Side-chain substitutions in a minibinder against a DUF5666 protein

The target was a DUF5666 domain-containing protein from a Pseudomonadota bacterium.

Target sequence: MFNRKGALLSLSLLLTAPLAVAHHSTANFDQTKEQTITGVVSYFAFTNPHSYIDLEATADPQSGKAEPYKVFAPGRVLLIRYDWLLPDLKAGDKVTITGAPDRKDPHFMYLKSITFASGKVWQRSQQIPE

Starting minibinder sequence: SDDADSDAERRARYIRRMRILLQELLRRAQALPGRDDLVRQARNALSDTNRLAAGGGNDWIRPFTKRVDKLDTAIEEAEQ

Modelled complex:
């Protein structure tokens, strides 16, 4: 009989913390690839040097199971430059996001486009970021 | 998507949104003890939007965006 430890929950938390720090750099994302997810926004940080969207989403609508994703975006000044303030994001909004997956964990992404429940689309200019 | 907006219309939206952000940054800088340098930078950038709104052309947008981005980051760092 193998002993089981409760340390697994602590290790899971520690593993997520280092990935959050690494997402200050766009080099972690494979900008040559695209991944599309659909889900519900849980939080939108409109901040510098990067904004981000937390959401419960799925890449496979057949599964029906949502997972937590974090989608990084340009900082708020660049978002203003590229007309982001239309439309606004808030918790509860249903969205479809296409972005570049992180090279190690595709639950982290860098935003390329977002489609809102209204059908409006925002696309990141290929000239972003500086 | 209504991508047929003129350069002048896009410029006006950019200036309006930058003024809103700069007014917020000015208020935040004024709350920081000993950071009159950040207050001055926010006031000067906000004043420059008046001059830039009166002019034509778009060559100033990229350097002005970089300037405001650096100011925003500096204020956030000073608030930590």
């Amino acid at each position: 009989m193998f002993n089981r430890k409760g340390a697994l929950l602590s290790l899971s938390l520690l593993l997520t913390a280092p990935l959050a720090v690494a997402h200050h750099s766009t080099a972690n994302f494979d900008q040559t690839k695209e991944q599309t997810i659909t889900g519900v926004v849980s939080y939108f940080a409109f901040t510098n040097p990067h904004s981000y969207i937390d959401l419960e989403a799925t890449a496979d609508p057949q599964s029906g199971k949502a997972e937590p994703y974090k989608v990084f975006a340009p900082g708020r000044v660049l978002l203003i430059r590229y007309d982001w303030l239309l439309p606004d994001l808030k918790a509860g909004d249903k969205v479809t996001i296409t972005g570049a997956p992180d090279r190690k964990d595709p639950h982290f992404m860098y935003l390329k486009s977002i489609t809102f429940a209204s059908g409006k689309v925002w696309q990141r200019s290929q000239q972003i970021p500086e | 998507s209504d991508d047929a907006d003129s350069d002048a219309e896009r410029r006006a939206r950019y200036i309006r949104r930058m003024r809103i952000l700069l007014q917020e940054l000015l208020r935040r800088a004024q709350a920081l003890p000993g950071r009159d340098d950040l207050v001055r930078q926010a006031r000067n950038a906000l004043s420059d939007t008046n001059r830039l709104a009166a002019g034509g052309g778009n060559d100033w947008i990229r350097p002005f965006t970089k300037r405001v981005d650096k100011l925003d980051t500096a204020i956030e760092e000073a608030e930590q």

Nothing was measured in a lab: every structure and every outcome below was a computer prediction.

The first mutant, Leu21→Trp in the binder's first helix, was predicted to bind far more weakly than the starting design, which remained the parent sequence. Leu21 had rested against the target's Ile80, and with tryptophan the binder could no longer be placed reliably on the target. The large indole ring probably did not fit the space that leucine occupied.

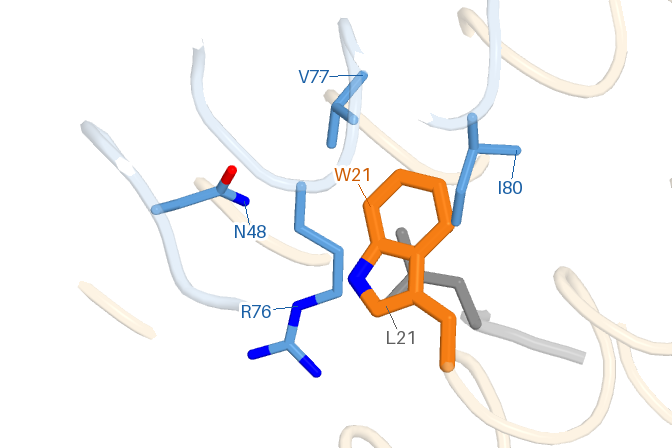
Leu21→Trp, with the old side chain in gray, the new one in orange, and target residues Asn48, Arg76, Val77 and Ile80 in blue. Only one of the repeated predictions is pictured each time, with dashes for its possible hydrogen bonds; some don't hold up in repeat predictions, and the text doesn't count them.

Met18→Val, a turn earlier in the same helix, was expected to hurt badly. Methionine had only grazed the target's Val77 and Ile80, yet the mutant had no dependable binding arrangement. Such light contacts did not explain so large a loss, although a short, beta-branched valine may have disturbed the helix or its packing.

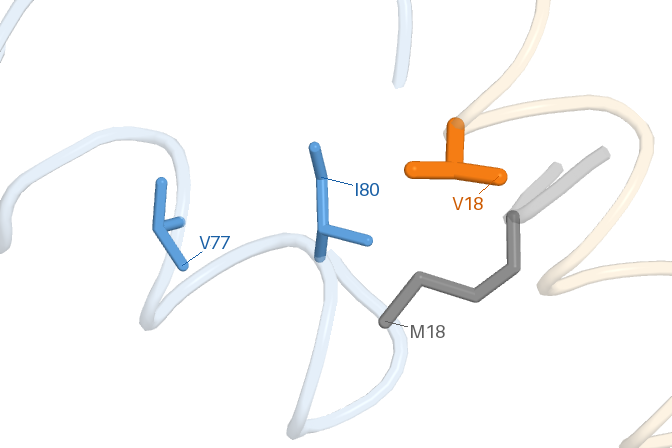
Met18→Val beside the target's Val77 and Ile80.

In the binder's third helix, Asp69→Phe reduced predicted binding. Aspartate had hydrogen-bonded to the target's Asn48 and leaned on Val77. Phenylalanine lay against Asn48, Pro49 and Val77 but gave up that hydrogen bonding, and the binder's Thr73 also lost its bond to Asn48. The added nonpolar contact apparently did not repay the polar loss.

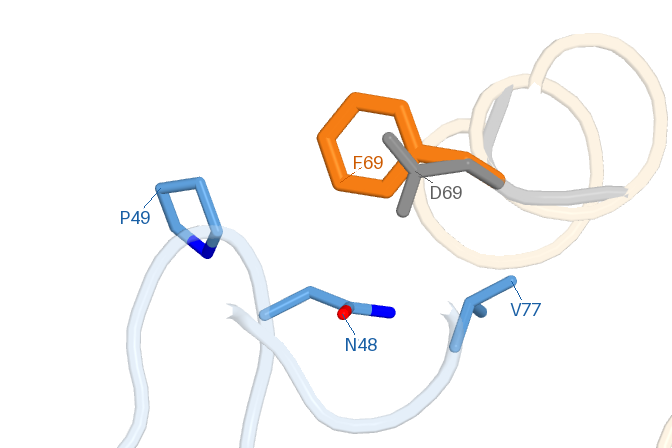
Asp69→Phe with target residues Asn48, Pro49 and Val77, the old binder overlaid on the new pose.

With Thr73→Leu, one turn further along, predicted binding improved greatly, and this mutant became the parent sequence. Threonine's hydrogen bond to the target's Asn48 gave way to leucine packing against both Asn48 and Pro49. A proline ring offers a nonpolar face, and leucine may have covered it from a position that left the binder's Asp69 free to bond with Asn48. Leucine also suits a helix better than threonine does.

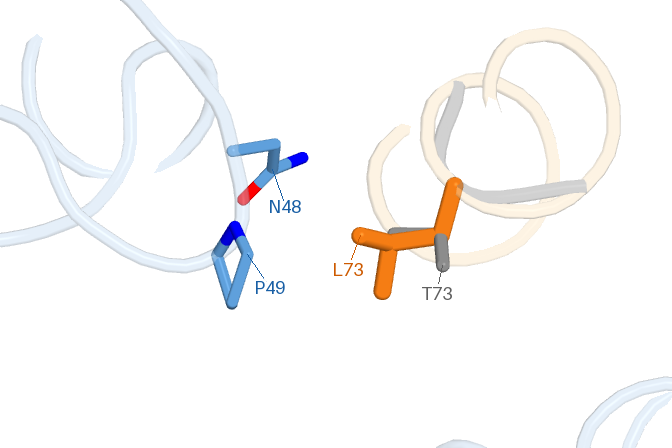
Thr73→Leu with target residues Asn48 and Pro49, the old binder overlaid on the new pose.

Arg13→Phe in the first helix and Lys70→Arg in the third came together, and the pair sharply reduced predicted binding. Arg13 had formed a salt bridge with the target's Asp83, while Lys70 had no consistent partner on the target. The mutant yielded no trustworthy complex. Losing the salt bridge was the likelier cause, but neither substitution was tested alone.

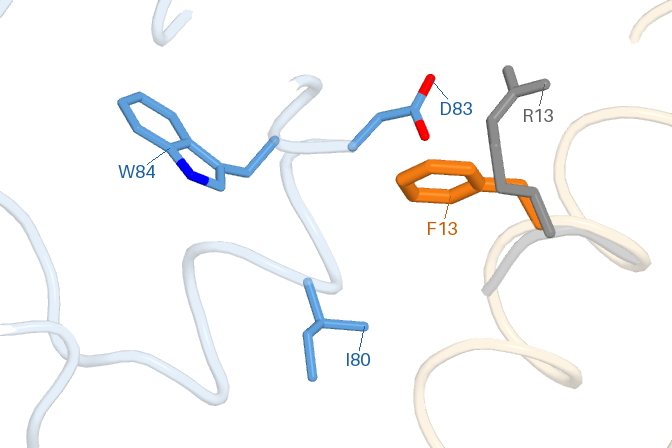
Arg13→Phe near target residues Ile80, Asp83 and Trp84, the mutant overlaid on the parent's pose.

A mutant carrying Leu21→Val and Glu24→Gln, both in the first helix, was predicted to bind much more weakly. In the parent, Leu21 had touched the target's Ile80 and Glu24 had paired with its Arg76. With one side chain shortened and the other neutralized, the binder's position became uncertain. Either change, or both, could have been responsible.

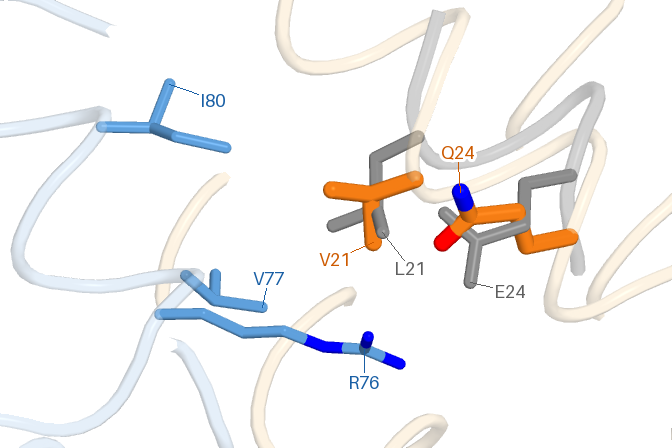
Leu21→Val and Glu24→Gln with the target's Arg76, Val77 and Ile80.

Asp72→Thr, in the third helix, was expected to hurt severely. Aspartate had hydrogen-bonded to the target's Asn48, sat against Asn48 and Val77, and formed a salt bridge with Arg76. No convincing complex emerged with threonine, which has no charge to offer an arginine. The carboxylate probably mattered because it engaged the target's loop and helix at once.

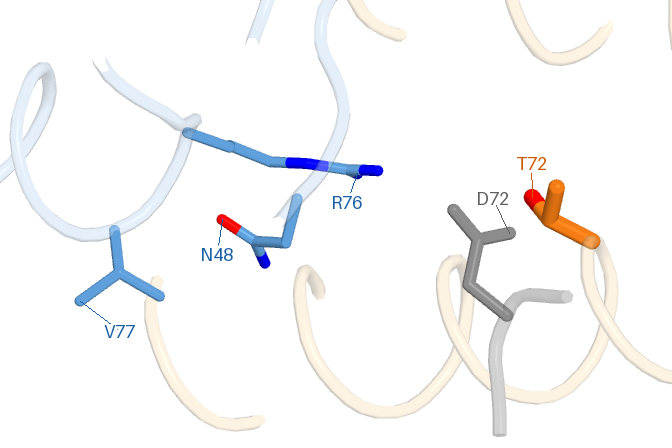
Asp72→Thr among target residues Asn48, Arg76 and Val77.

Predicted binding fell steeply with Arg28→Tyr in the first helix. Arg28 had been close to the target's Arg76, so removing a like charge might have been a relief, but the mutant could not be positioned with any certainty. The contacts did not explain this result.

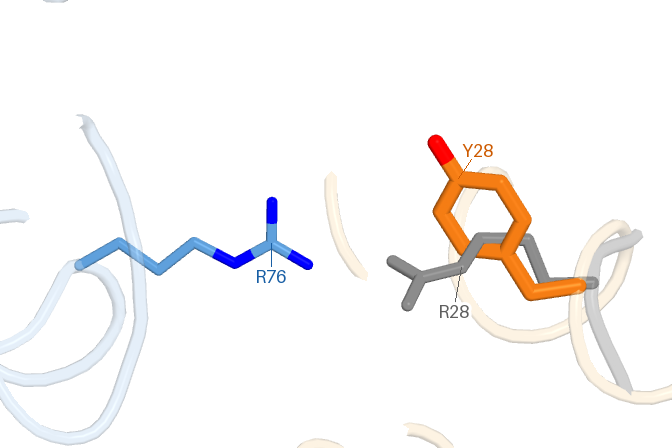
Arg28→Tyr near the target's Arg76, the mutant overlaid on the parent's pose.

Arg17→Gln, in the first helix, was expected to help, and it joined Leu73 in the parent sequence. Arginine had lain against the target's Ile80, hydrogen-bonded to the backbone of Trp84 and formed a salt bridge with Asp83. Glutamine kept the Ile80 contact and the backbone bond without the salt bridge. A neutral amide seemed sufficient here, perhaps because the binder's Arg13 already supplied a positive charge near Asp83.

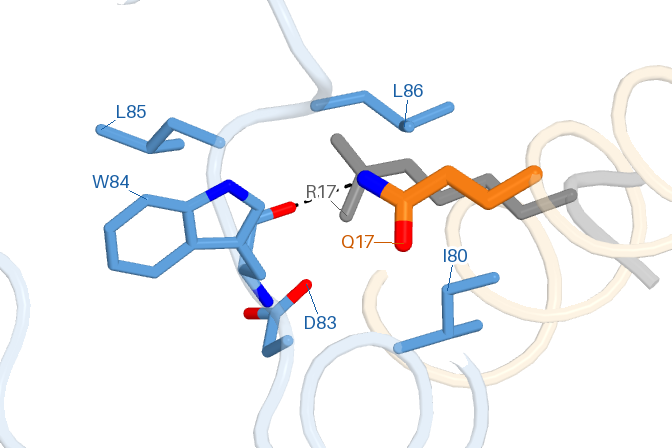
Arg17→Gln with target residues Ile80, Asp83, Trp84, Leu85 and Leu86.

Combining Arg10→Lys with Leu21→Val in the first helix reduced predicted binding. Arg10 had skimmed the target's Asp83, Ile128 and Pro129, whereas lysine settled against Ile128. Leu21 had packed against the target's Arg76 and Ile80, which valine hardly reached. The binder's Gln17 gained a hydrogen bond to the backbone of the target's Leu86, but that was not enough. Thinner packing at position 21 was a plausible cause, though its effect could not be separated from that of the lysine.

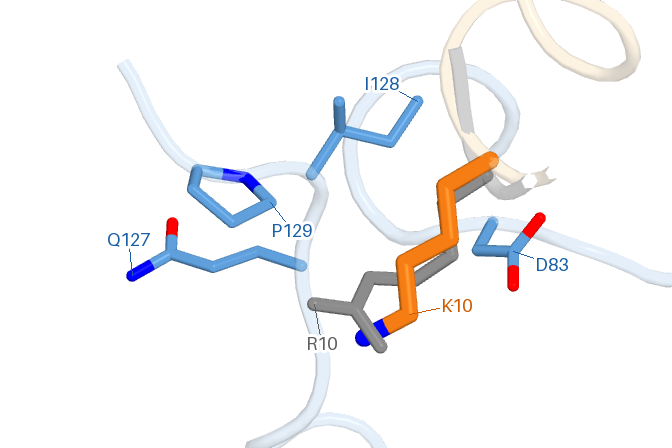
Arg10→Lys with the target's Asp83, Gln127, Ile128 and Pro129.

The third-helix mutant Val68→Gln was predicted to bind far more weakly. Valine had made a nonpolar contact with the target's Val77, and glutamine only brushed it. Elsewhere, the binder's Tyr14, Met18 and Asn58 lost their respective contacts with the target's Ile128, Ile80 and Glu130, although Gln17 picked up the target's Leu85. A longer, polar side chain at this hydrophobic spot appeared to unsettle the wider interface.

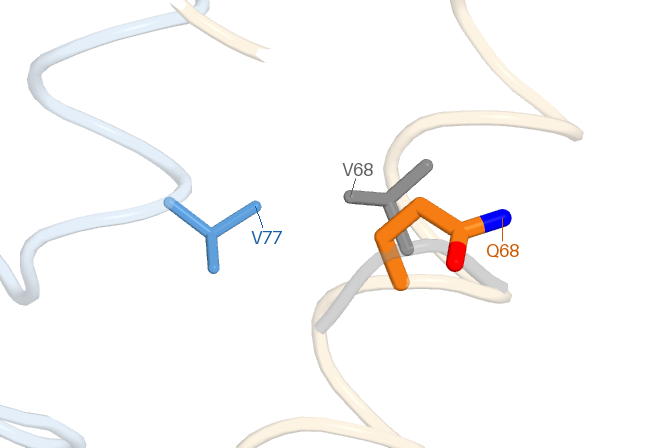
Val68→Gln next to the target's Val77.

At the neighboring position, Asp69→Ile was expected to hurt. Isoleucine kept contact with the target's Val77 and added Leu78, but the hydrogen bond to Asn48 disappeared. Packing against the target's Ile128 and Glu130 was lost elsewhere too. Both hydrophobic replacements of Asp69 had lowered predicted binding, which suggested that a polar link to Asn48 was worth more here than extra packing.

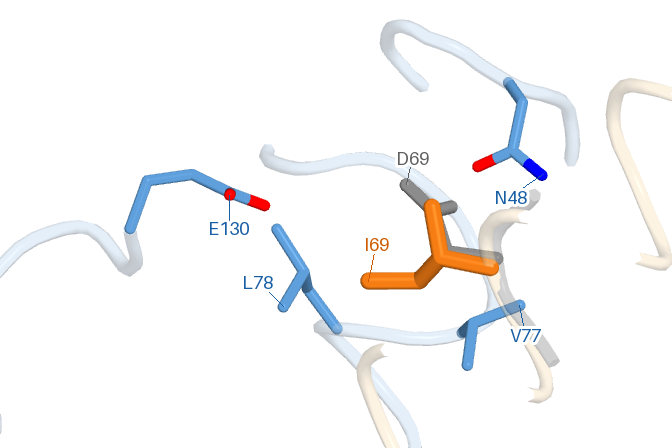
Asp69→Ile with target residues Asn48, Val77, Leu78 and Glu130.

Arg10→Leu, in the first helix, greatly reduced predicted binding. Of arginine's faint contacts with the target's Asp83, Ile128 and Pro129, leucine retained only the one with Asp83. The binder's Tyr14 and Ile61 also came away from Ile128. Despite its light touch, the long arginine may have helped hold the target's C-terminal tail against the binder.

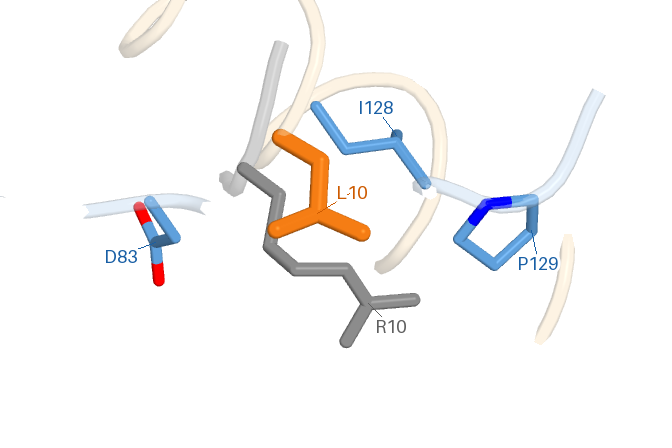
Arg10→Leu near the target's Asp83, Ile128 and Pro129.

With Thr65→Glu in the third helix, the design was predicted to bind much more weakly. Threonine had rested on the target's Arg81, while glutamate formed a salt bridge with it and contacted Val77. However, the binder's Met18 lost its packing against the target's Ile80, as did Asp72 against Val77. Making room for the longer side chain may have cost more in fit than the charge pair returned.

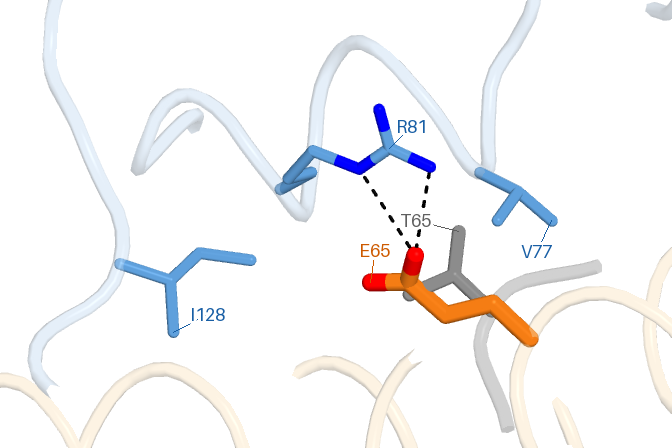
Thr65→Glu with target residues Val77, Arg81 and Ile128.

Trp60→Arg in a binder loop, together with Glu76→Lys in the third helix, improved predicted binding, and both entered the parent sequence. Trp60 had made no lasting contact with the target, and arginine just reached its Glu130. The binder's Glu76 had only grazed the target's Asn48, whereas lysine hydrogen-bonded to that residue's backbone. The binder's Ile61 and Arg62 also gained backbone hydrogen bonds to Glu130. Positive charge near the target's acidic end and a new donor for the Asn48 backbone were both plausible benefits, so neither substitution could take the credit alone.

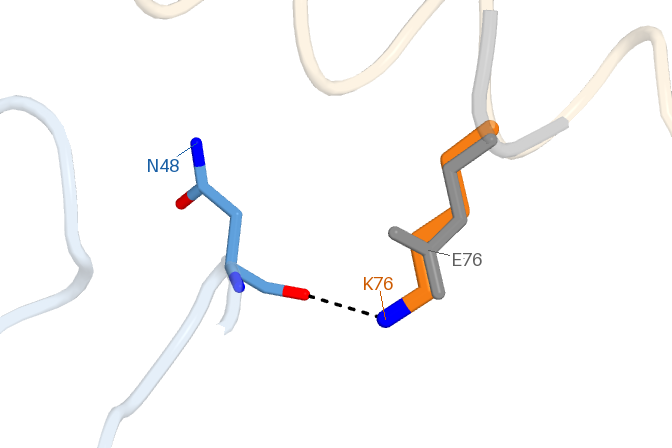
Glu76→Lys beside the target's Asn48.

Arg10→Phe, in the first helix, was expected to hurt a great deal. In this parent, Arg10 had hydrogen-bonded to the backbone of the target's Gln127. Phenylalanine instead lay against the target's Ile80 and Arg81, and the binder sat differently on the target. The ring could not replace that hydrogen bond and may have favored a poorer arrangement against the target's helix.

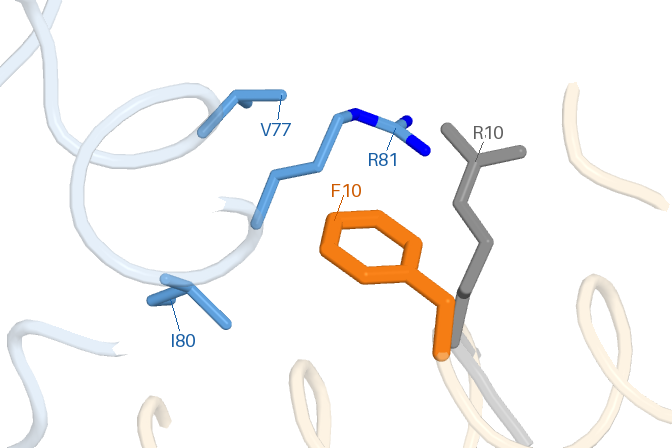
Arg10→Phe with target residues Val77, Ile80 and Arg81, the old binder overlaid on the new pose.

The best design overall carried Arg17→Gln, Trp60→Arg, Thr73→Leu and Glu76→Lys. It was predicted to bind far more tightly than the starting design, and its interface was modelled with confidence.

Final minibinder sequence: SDDADSDAERRARYIRQMRILLQELLRRAQALPGRDDLVRQARNALSDTNRLAAGGGNDRIRPFTKRVDKLDLAIKEAEQ

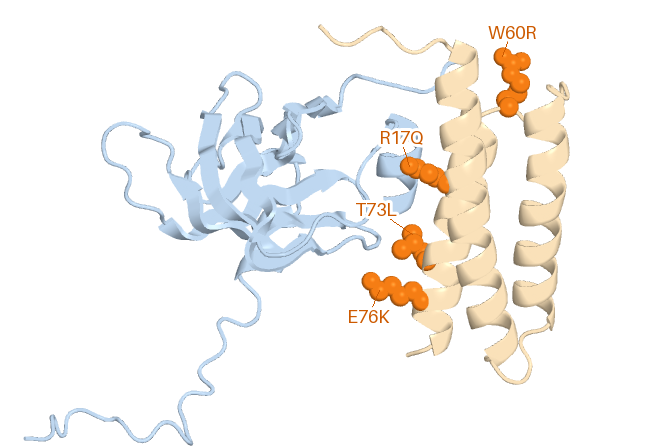
The whole final complex, with the target in pale blue, the binder in pale orange and the side chains that differ from the start as orange spheres.

Taken together, the predictions favored a binder that covered the target's Val77, Ile80 and Arg81 with closely fitting, uncharged side chains. The binder's Tyr14, Met18, Leu21, Ile61, Thr65 and Val68 supplied that surface. Around it, they favored keeping acidic residues at binder positions 24 and 72 facing the target's Arg76, and arginine at 13 facing Asp83, although only position 72 was tested alone. Glutamine was preferred to arginine at 17 for reaching the target's Trp84 backbone. At the target's Asn48 and Pro49, the best combination was hydrogen-bonding aspartates at 69 and 72 with a nonpolar leucine at 73. Lysine at 76 and arginine at 60 were favored as a pair, and arginine at 10 was the preferred partner for the target's tail.

The predictions argued against a bulky ring at binder position 21, a short branched residue at 18, longer polar side chains at 65 or 68, hydrophobic residues at 10 or 69, and tyrosine in place of Arg28. They favored preserving the fit of the whole interface over adding a salt bridge or a nonpolar contact at its expense.